The target is acyl carrier protein.

Target sequence: MARTEAEIIAGLAEIVEEVTGIEPSEVTPEKSFVDDLDIDSLSMVEIAVQTEDRYGVEIPDEDLAKLRTVQDAVDYIQKIDQS

Starting nanobody (VHH), numbered sequentially along the chain: EVQLVESGGGLVQPGGSLRLSCAASGFPSSDYFLIHWVRRAPGKGEELVARILTIRSITYYADSVKGRFTISADISKNTAYLQMNSLRVEDTAVYYCARRDYYDDGGYIYGSEKHWGQGTLVTVSS

Modelled complex:
């Protein structure tokens, strides 16, 4: 069963809060993890790893750097769900 | 060349313990690396058992093994461990370790290809 965008955003916001302490309300689709939320590289690795675990995805090395915004991550997860 | 070698599997009775090792060699220096233990039981797909992100020792465990298994790493020996206690028949599987390294490039992360070991068989049977 495919997840909705809202469910994915909520899950990502929980992961981001657990790793960084950033309030879930700040984790909105247009936000850049690095530029807007000021998340450091180690925290980005942990967020990516927890996201892979939660959603049953494996993010290839060439895709990891392309996931700049929350929306990018949502789109990626939904793409995997539809295939 | 890069190698991961698992060891420590074997036959054990229910309630017993085993410690698996995953020795790494040939890996280049990296900023962060992640070790997974994954298992595959007959007729089932892969199940992530545990993982550790080494610099901060950040760990994850599957619900089915929480409280019974402990993942750790000895960075000086380039080796990760999975301590398996209170083993059950359903823990029977081939256990694989996998490693992925991560690098920081201008505030963005990228990861290496994931590398797998050959697996070690754990059989829990009376």
């Amino acid at each position: 069963m495919a997840r909705t965008e809202a469910e994915i955003i909520a899950g990502l916001a929980e992961i981001v809060e657990e790793v960084t302490g950033i309030e879930p309300s700040e984790v909105t689709p247009e936000k850049s993890f690095v530029d807007d939320l000021d998340i450091d590289s180690l925290s980005m690795v942990e967020i990516a790893v927890q996201t892979e675990d939660r959603y049953g995805v494996e993010i290839p090395d060439e895709d990891l750097a392309k996931l700049r915004t929350v929306q990018d991550a949502v789109d990626y997860i939904q793409k995997i769900d539809q295939s | 060349e890069v190698q991961l070698v698992e060891s420590g599997g074997g036959l054990v009775q229910p309630g017993g313990s085993l410690r698996l090792s995953c020795a790494a060699s040939g890996f280049p220096s990296s900023d962060y690396f992640l070790i997974h233990w994954v298992r595959r039981a007959p007729g089932k797909g892969e199940e992530l058992v545990a993982r550790i992100l080494t610099i901060r020792s950040i760990t994850y465990y599957a619900d089915s093994v929480k409280g019974r298994f402990t993942i750790s790493a000895d960075i000086s020996k380039n080796t990760a461990y999975l301590q398996m206690n209170s083993l059950r028949v359903e823990d029977t599987a081939v256990y694989y370790c996998a490693r992925r390294d991560y690098y920081d490039d201008g505030g963005y992360i990228y990861g290496s290809e994931k590398h797998w070991g050959q697996g070690t068989l754990v059989t829990v049977s009376s």

The target–binder complexes are computed models, and every binding outcome drawn from them is a prediction rather than a measurement.

The first candidate pairs S57G in CDR2 with G111N in CDR3 and is predicted to be helpful. Position 57 has no lasting contact either way, but where G111 only grazes target D61 and L64, N111 forms a backbone hydrogen bond with D61. The pose shifts too: binder H36 and L48 reach target D53, while binder Y32 leaves target S41 and V45. N111 looks the likelier contributor, though it is not tested alone here. This design becomes the baseline.

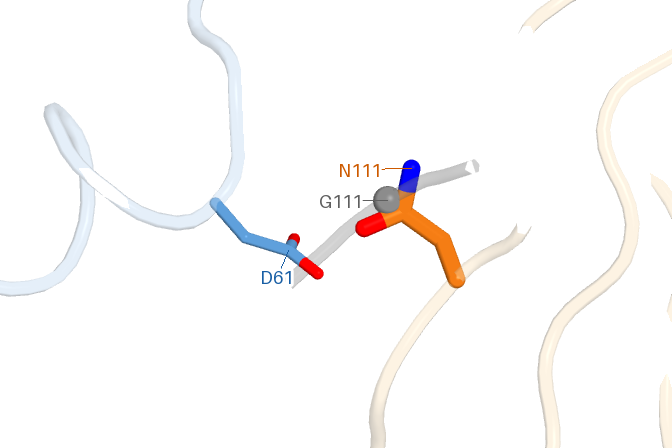
G111N near target D61, with the old binder laid onto the new pose, the old side chain gray, the new one orange and the target blue. Throughout, dashed lines are the polar contacts of just the one model drawn; the discussion ignores those that don't recur across predictions.

Y102V, in CDR3, is predicted to be harmful. Both tyrosine and valine rest against target V45, so the contacts do not explain the difference. The larger ring may cover this hydrophobic spot on the helix more fully. The baseline keeps Y102.

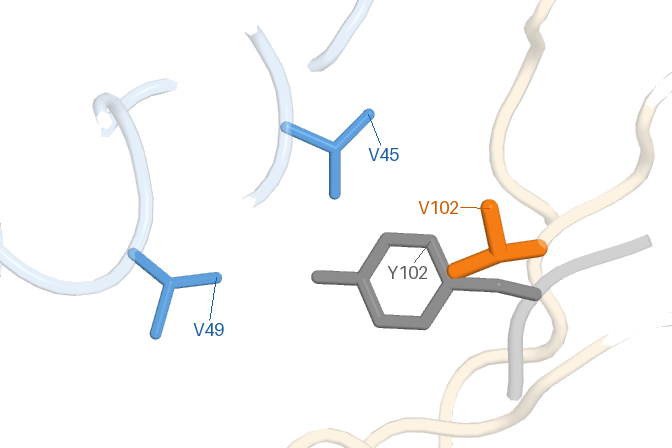
Y102V beside target V45 and V49.

For I58S, in CDR2, the predicted effect is helpful. Isoleucine lies against target E46, whereas serine hydrogen-bonds to it, and a small hydroxyl plausibly suits a carboxylate better than a hydrocarbon does. Elsewhere, binder N111 gains a hydrogen bond to target D61, binder H36 and L48 leave target D53, and binder R100 loses its salt bridge with target E52. S58 is carried forward.

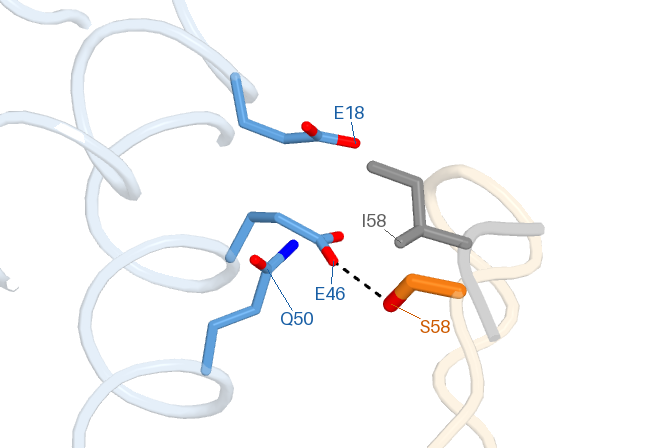
I58S with target E18, E46 and Q50.

The CDR3 mutation E113P is predicted to be very harmful. Neither residue holds a contact with the target, so the effect is probably indirect, perhaps through proline restricting the loop's backbone. Binder R56 loses its hydrogen bond to the backbone of target V19, while binder L53 and I109 settle against target V45. The mutation is set aside.

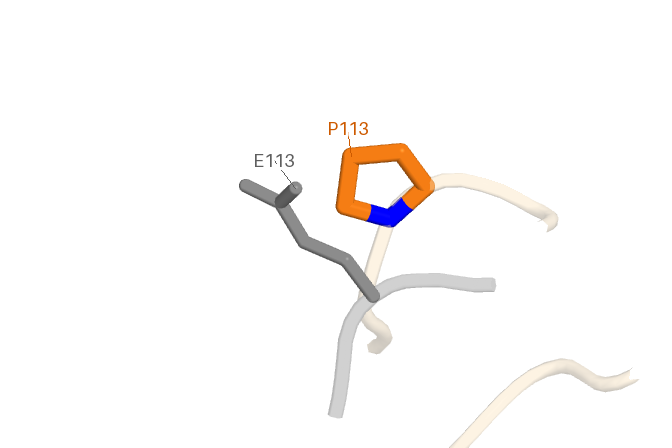
E113P, with no target residue near enough to draw.

A candidate combining F33A in CDR1 with Y102F, I109Y and K114E in CDR3 is predicted to be strongly harmful. It cannot be placed reliably on the target, leaving only the old contacts to interpret. Binder K114 forms a salt bridge with target E58, which a glutamate would be expected to repel, and tyrosine may crowd the place where I109 meets target S41 and L42. Neither cause is isolated, and the baseline stands.

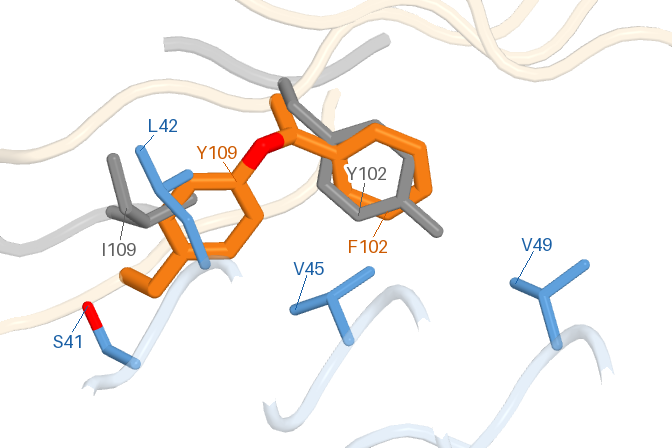
I109Y and Y102F near target S41, L42, V45 and V49.

Together, Y32I in CDR1 and E113P are predicted to be harmful. Y32 leans on target L42, which the shorter isoleucine scarcely reaches, and position 113 again makes no steady contact. Since E113P alone does badly on this baseline, the setback need not come from I32. Neither is kept.

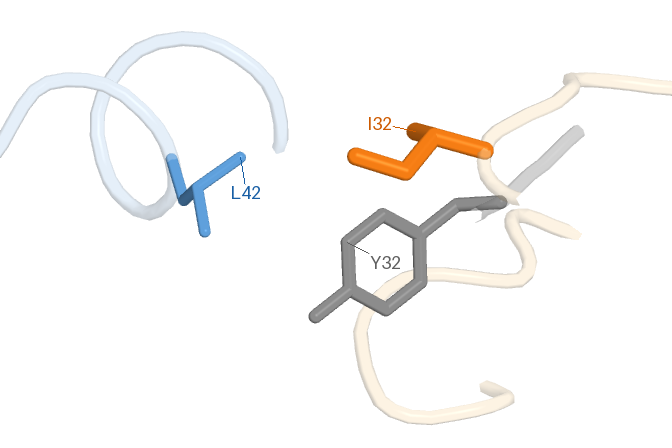
Y32I next to target L42.

T54P and R56S in CDR2, with I109V and E113P in CDR3, are predicted to be helpful. The pose shifts. R56 had contacted target V19 and E46, and S56 now hydrogen-bonds to E46. I109 had lain against target S41 and L42, whereas V109 nestles among S41, M44 and L64 and makes a backbone-to-backbone hydrogen bond with target A65. Position 54 stays out of contact, but P113 now rests on target D61, which suggests that the effect of this proline depends on its surroundings. The whole set enters the baseline, with the credit undivided.

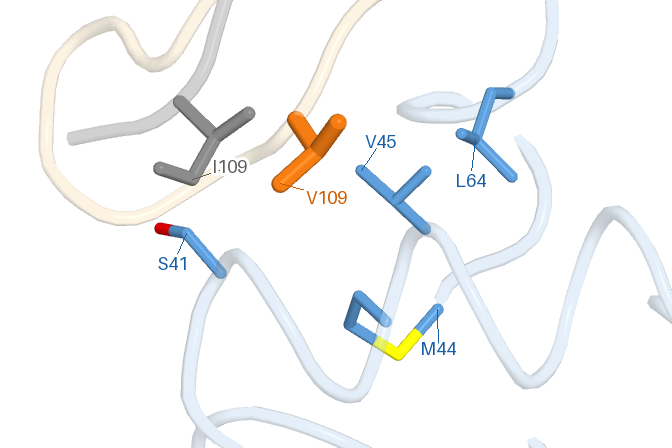
I109V among target S41, M44, V45 and L64, with the old binder laid onto the new pose.

The prediction for R51V and S56R in CDR2, plus R100K and P113H in CDR3, is that they are very harmful. No dependable pose emerges. In the baseline, binder R51 lies along target V49 and pairs with D53, while binder R100 forms salt bridges with target E58 and D61. Valine removes a charge and lysine offers less hydrogen bonding than arginine, so either could matter on this acidic surface, as could the loss of S56 or P113. All are dropped.

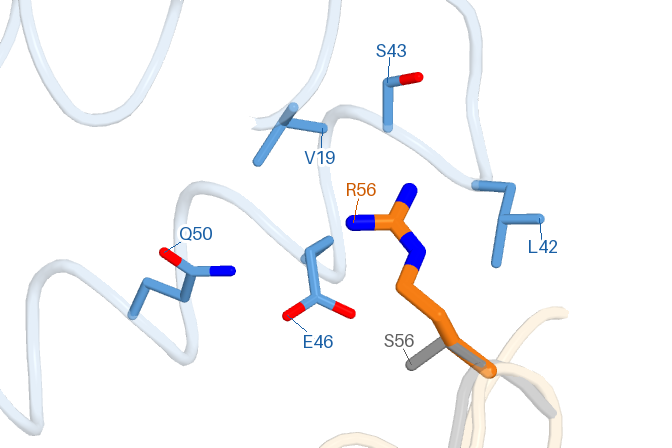
S56R near target V19, L42, S43, E46 and Q50, with the variant laid onto the earlier design's pose.

Changing CDR3 by Y108Q, Y110M, S112Y and P113H is predicted to be highly harmful. Y108 had covered target V34 and R68 and hydrogen-bonded to D35, but glutamine only brushes target A65. M110 loses the tyrosine's contact with A65, and Y112 and H113 hardly reach target D61. Binder V109 also loses its backbone bond to A65. The loop seems to loosen broadly, and the baseline is unchanged.

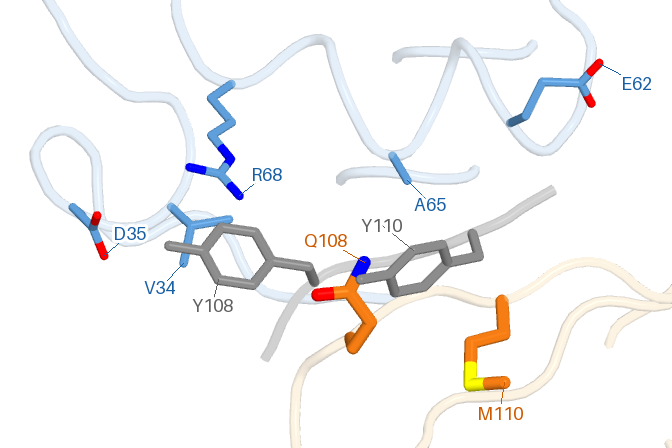
Y108Q and Y110M with target V34, D35, E62, A65 and R68.

On its own, the reversion N111G is predicted to be very harmful. In the current pose, N111 hydrogen-bonds to the backbone of target I59, P60, E62, D63 and L64, while glycine merely skims D61 and L64. Binder Y103 and V109 also lose their hydrogen bonds to target E62 and A65. An asparagine amide can both donate and accept hydrogen bonds, which probably lets it anchor CDR3 in this target loop. N111 stays.

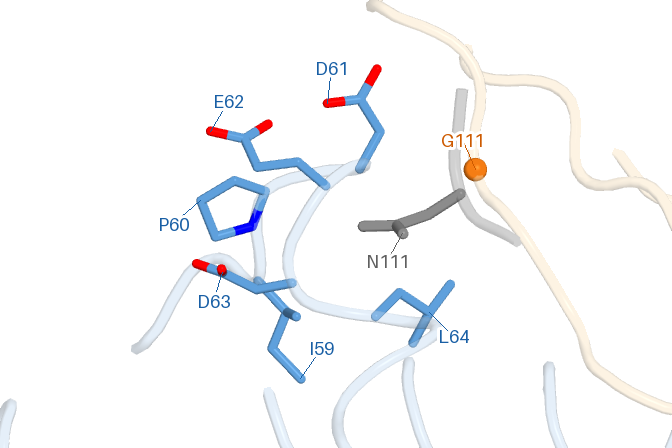
N111G against the target stretch from I59 to L64.

S58T, R100K, N111G and P113E as a group are predicted to be severely harmful. The model finds no trustworthy arrangement for the complex. Losing N111 may be enough to account for this, and E113 could also bring a negative charge near target D61. The conservative mutations at 58 and 100 cannot be judged separately, and nothing is retained.

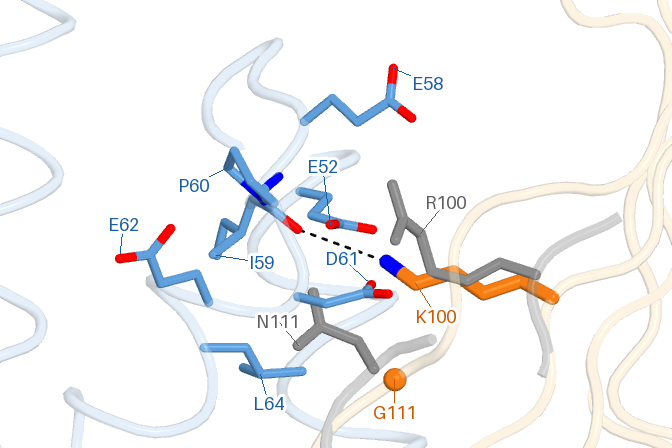
N111G and R100K near target E52, E58, I59, D61 and L64.

In CDR1, S30N with Y32I is predicted to be helpful. Position 30 has no stable contact before or after, while position 32 moves from target L42 to V45. A branched aliphatic side chain may fit well on that hydrophobic helix face, although an indirect contribution from N30 cannot be excluded. Both mutations join the baseline.

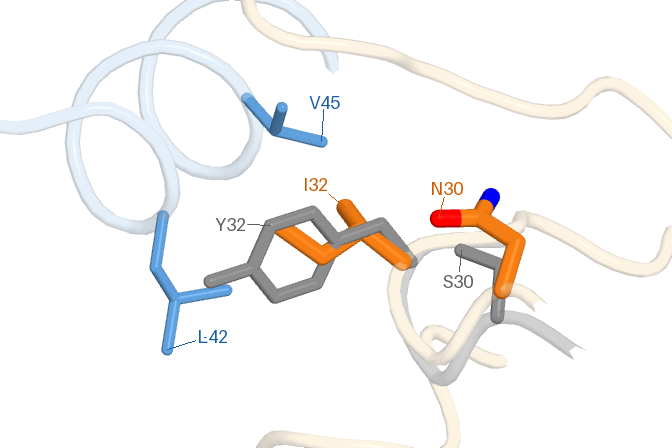
Y32I and S30N with target L42 and V45.

The candidate carrying N111A and P113F is predicted to be very harmful. Alanine touches target D61 but has none of the asparagine's hydrogen bonds, and F113 makes only glancing contact with D61, where proline sat snugly. Binder R100 loses its salt bridge to D61, and binder V109 its bond to target A65. The pair is discarded.

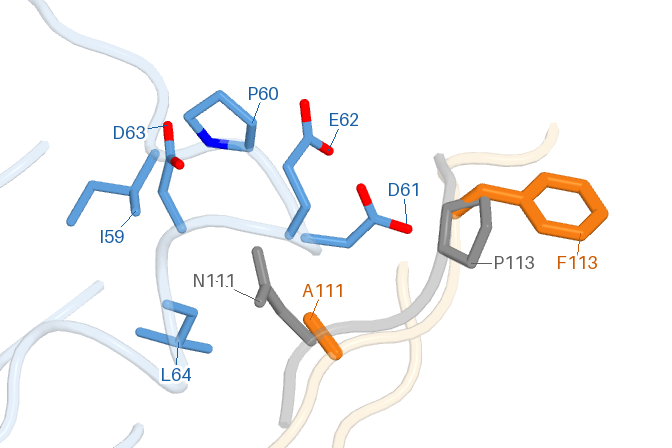
N111A and P113F along target I59 to L64.

N111A alone is also predicted to be strongly harmful. Simple contact with target D61 again replaces the hydrogen-bond network, and the bond between binder V109 and target A65 disappears even with P113 present. That alanine and glycine both do poorly points to the amide as the useful feature. The baseline retains asparagine.

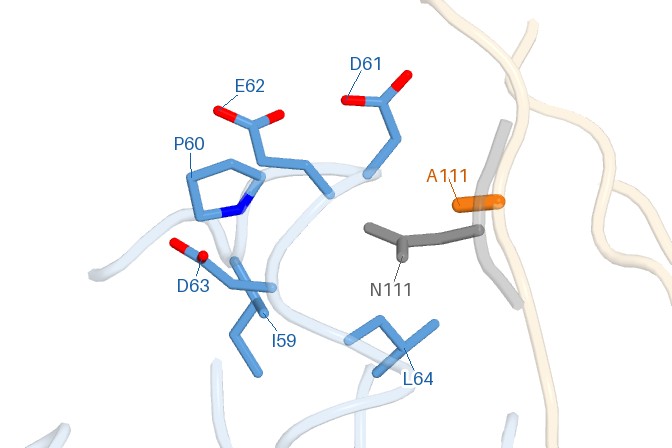
N111A along target I59 to L64.

Restoring starting residues with I32Y, S58I, N111G and P113E is predicted to be highly harmful. The resulting pose is too uncertain to read. These mutations remove the hydroxyl that bonds to target E46, the amide that holds the target loop, and the side chains resting on target V45 and D61. N111G is a likely contributor, given its effect alone. None is adopted.

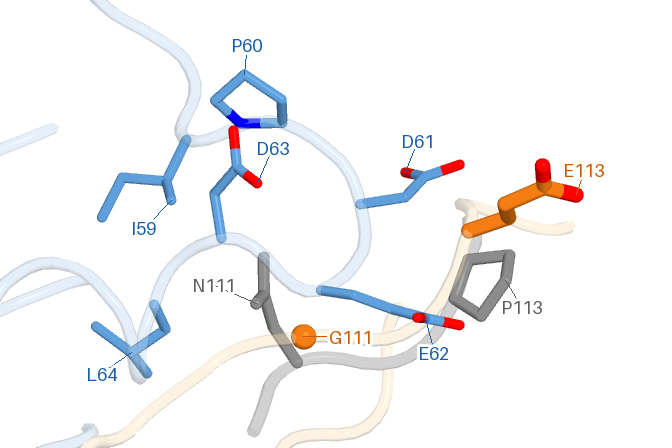
N111G and P113E by target I59 to L64, with the variant laid onto the earlier design's pose.

G107Y, Y108W, Y110P and N111F, all in CDR3, are predicted to be very harmful. There is no reliable complex to inspect. Phenylalanine cannot reproduce the side-chain hydrogen bonds of N111, tryptophan may not preserve the bond from Y108 to target D35, and replacing a glycine while adding a proline could distort the loop. These possibilities cannot be separated, and the baseline holds.

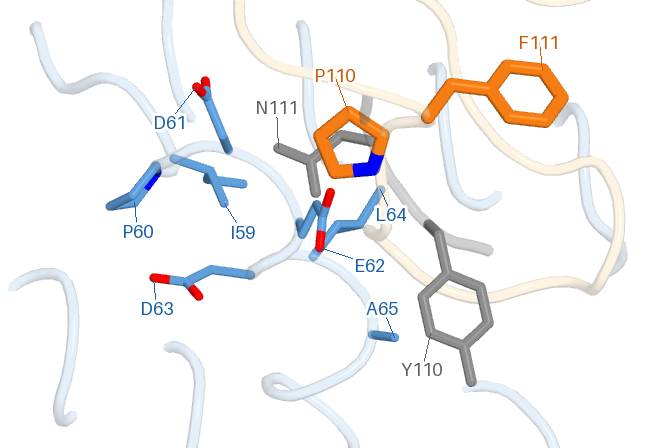
N111F and Y110P by target I59 to A65, with the variant laid onto the earlier design's pose.

Back in CDR2, S58H is predicted to be harmful. Histidine gives up the serine's hydrogen bond to target E46, spreading over E46, V49 and Q50 and bonding to D53 instead. Binder R51 gains a salt bridge with target E52 but leaves V49, and binder V109 leaves target M44. Reaching more of the surface is no guarantee of improvement: as with isoleucine, the larger residue seems to suit this site less than serine. S58 remains.

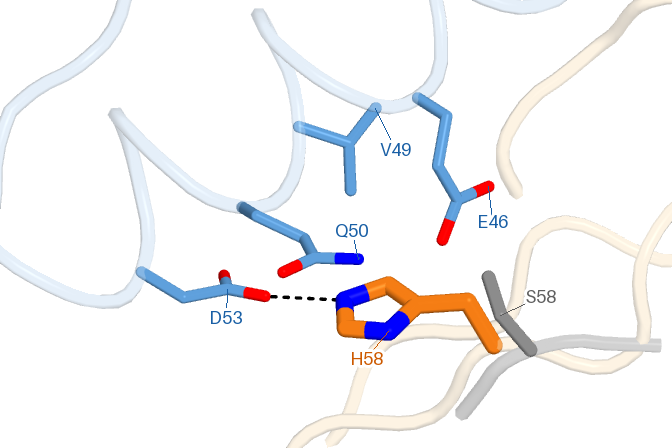
S58H with target E46, V49, Q50 and D53.

S56E in CDR2 with S112K in CDR3 is predicted to be harmless, leaving the design about level with the baseline. E56 trades the hydrogen bond to target E46 for contact with L42, K112 stays at the fringe of target D61 and E62, and binder V109 loses contact with target M44. Both positions appear tolerant, unless their effects cancel. With no gain, the pair is not carried forward.

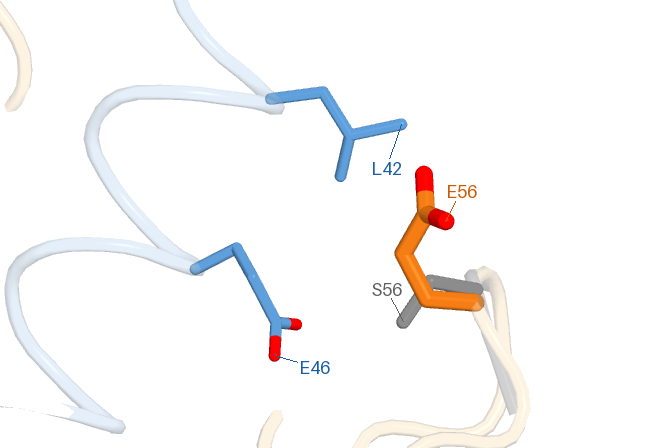
S56E near target L42 and E46.

V109I combined with N111G is predicted to be very harmful. Isoleucine still meets target S41 and L64, but exchanges M44 for V45 and lacks the backbone bond to A65. Glycine again forfeits the network with the target loop, and binder R100 loses its salt bridges to target E58 and D61. Because N111G alone also breaks the A65 bond, I109 cannot be assigned the blame. The baseline is kept.

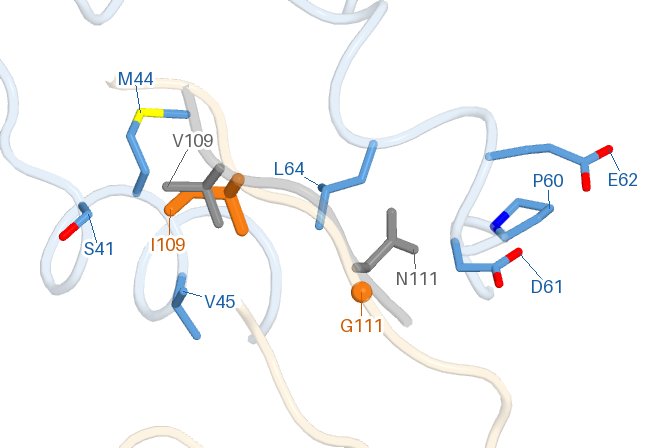
V109I and N111G with target S41, M44, V45, D61 and L64.

The best design is the baseline established by S30N and Y32I, and its predicted binding is far better than that of the start. It carries S30N, Y32I, T54P, R56S, S57G, I58S, I109V, G111N and E113P.

Final sequence: EVQLVESGGGLVQPGGSLRLSCAASGFPSNDIFLIHWVRRAPGKGEELVARILPISGSTYYADSVKGRFTISADISKNTAYLQMNSLRVEDTAVYYCARRDYYDDGGYVYNSPKHWGQGTLVTVSS

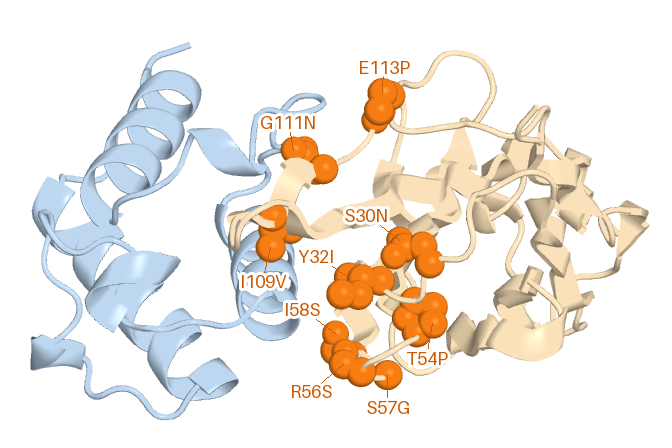
The whole final complex, with the target pale blue, the binder pale orange and side chains that differ from the start as orange spheres.

Against this target, the predictions most clearly favor asparagine at binder position 111, hydrogen-bonded to the target backbone between I59 and L64. Around it, the favored CDR3 places a compact V109 against target S41, M44 and L64, tyrosines at 108 and 110 against target V34, D35, R68 and A65, and P113 on target D61, though support for these comes from grouped mutations. The target's hydrophobic helix face of L42, V45 and V49 is covered by binder I32, L34, L53, I55 and Y102, with tyrosine preferred to valine at 102. The surrounding acidic residues are met by hydroxyls and positive charges: a small serine at binder 58 for target E46, binder R51 for target D53, binder R100 for target E58 and D61, and binder K114 for E58. Binder positions 56 and 112 seem more permissive.

The predictions disfavor glycine or alanine at 111, bulkier isoleucine or histidine at 58, and combinations that strip away the basic residues or the CDR3 tyrosines. Proline at 113 is disfavored in the pose where it has nothing to rest on, and is favored only as part of the set of mutations that brings it against the target.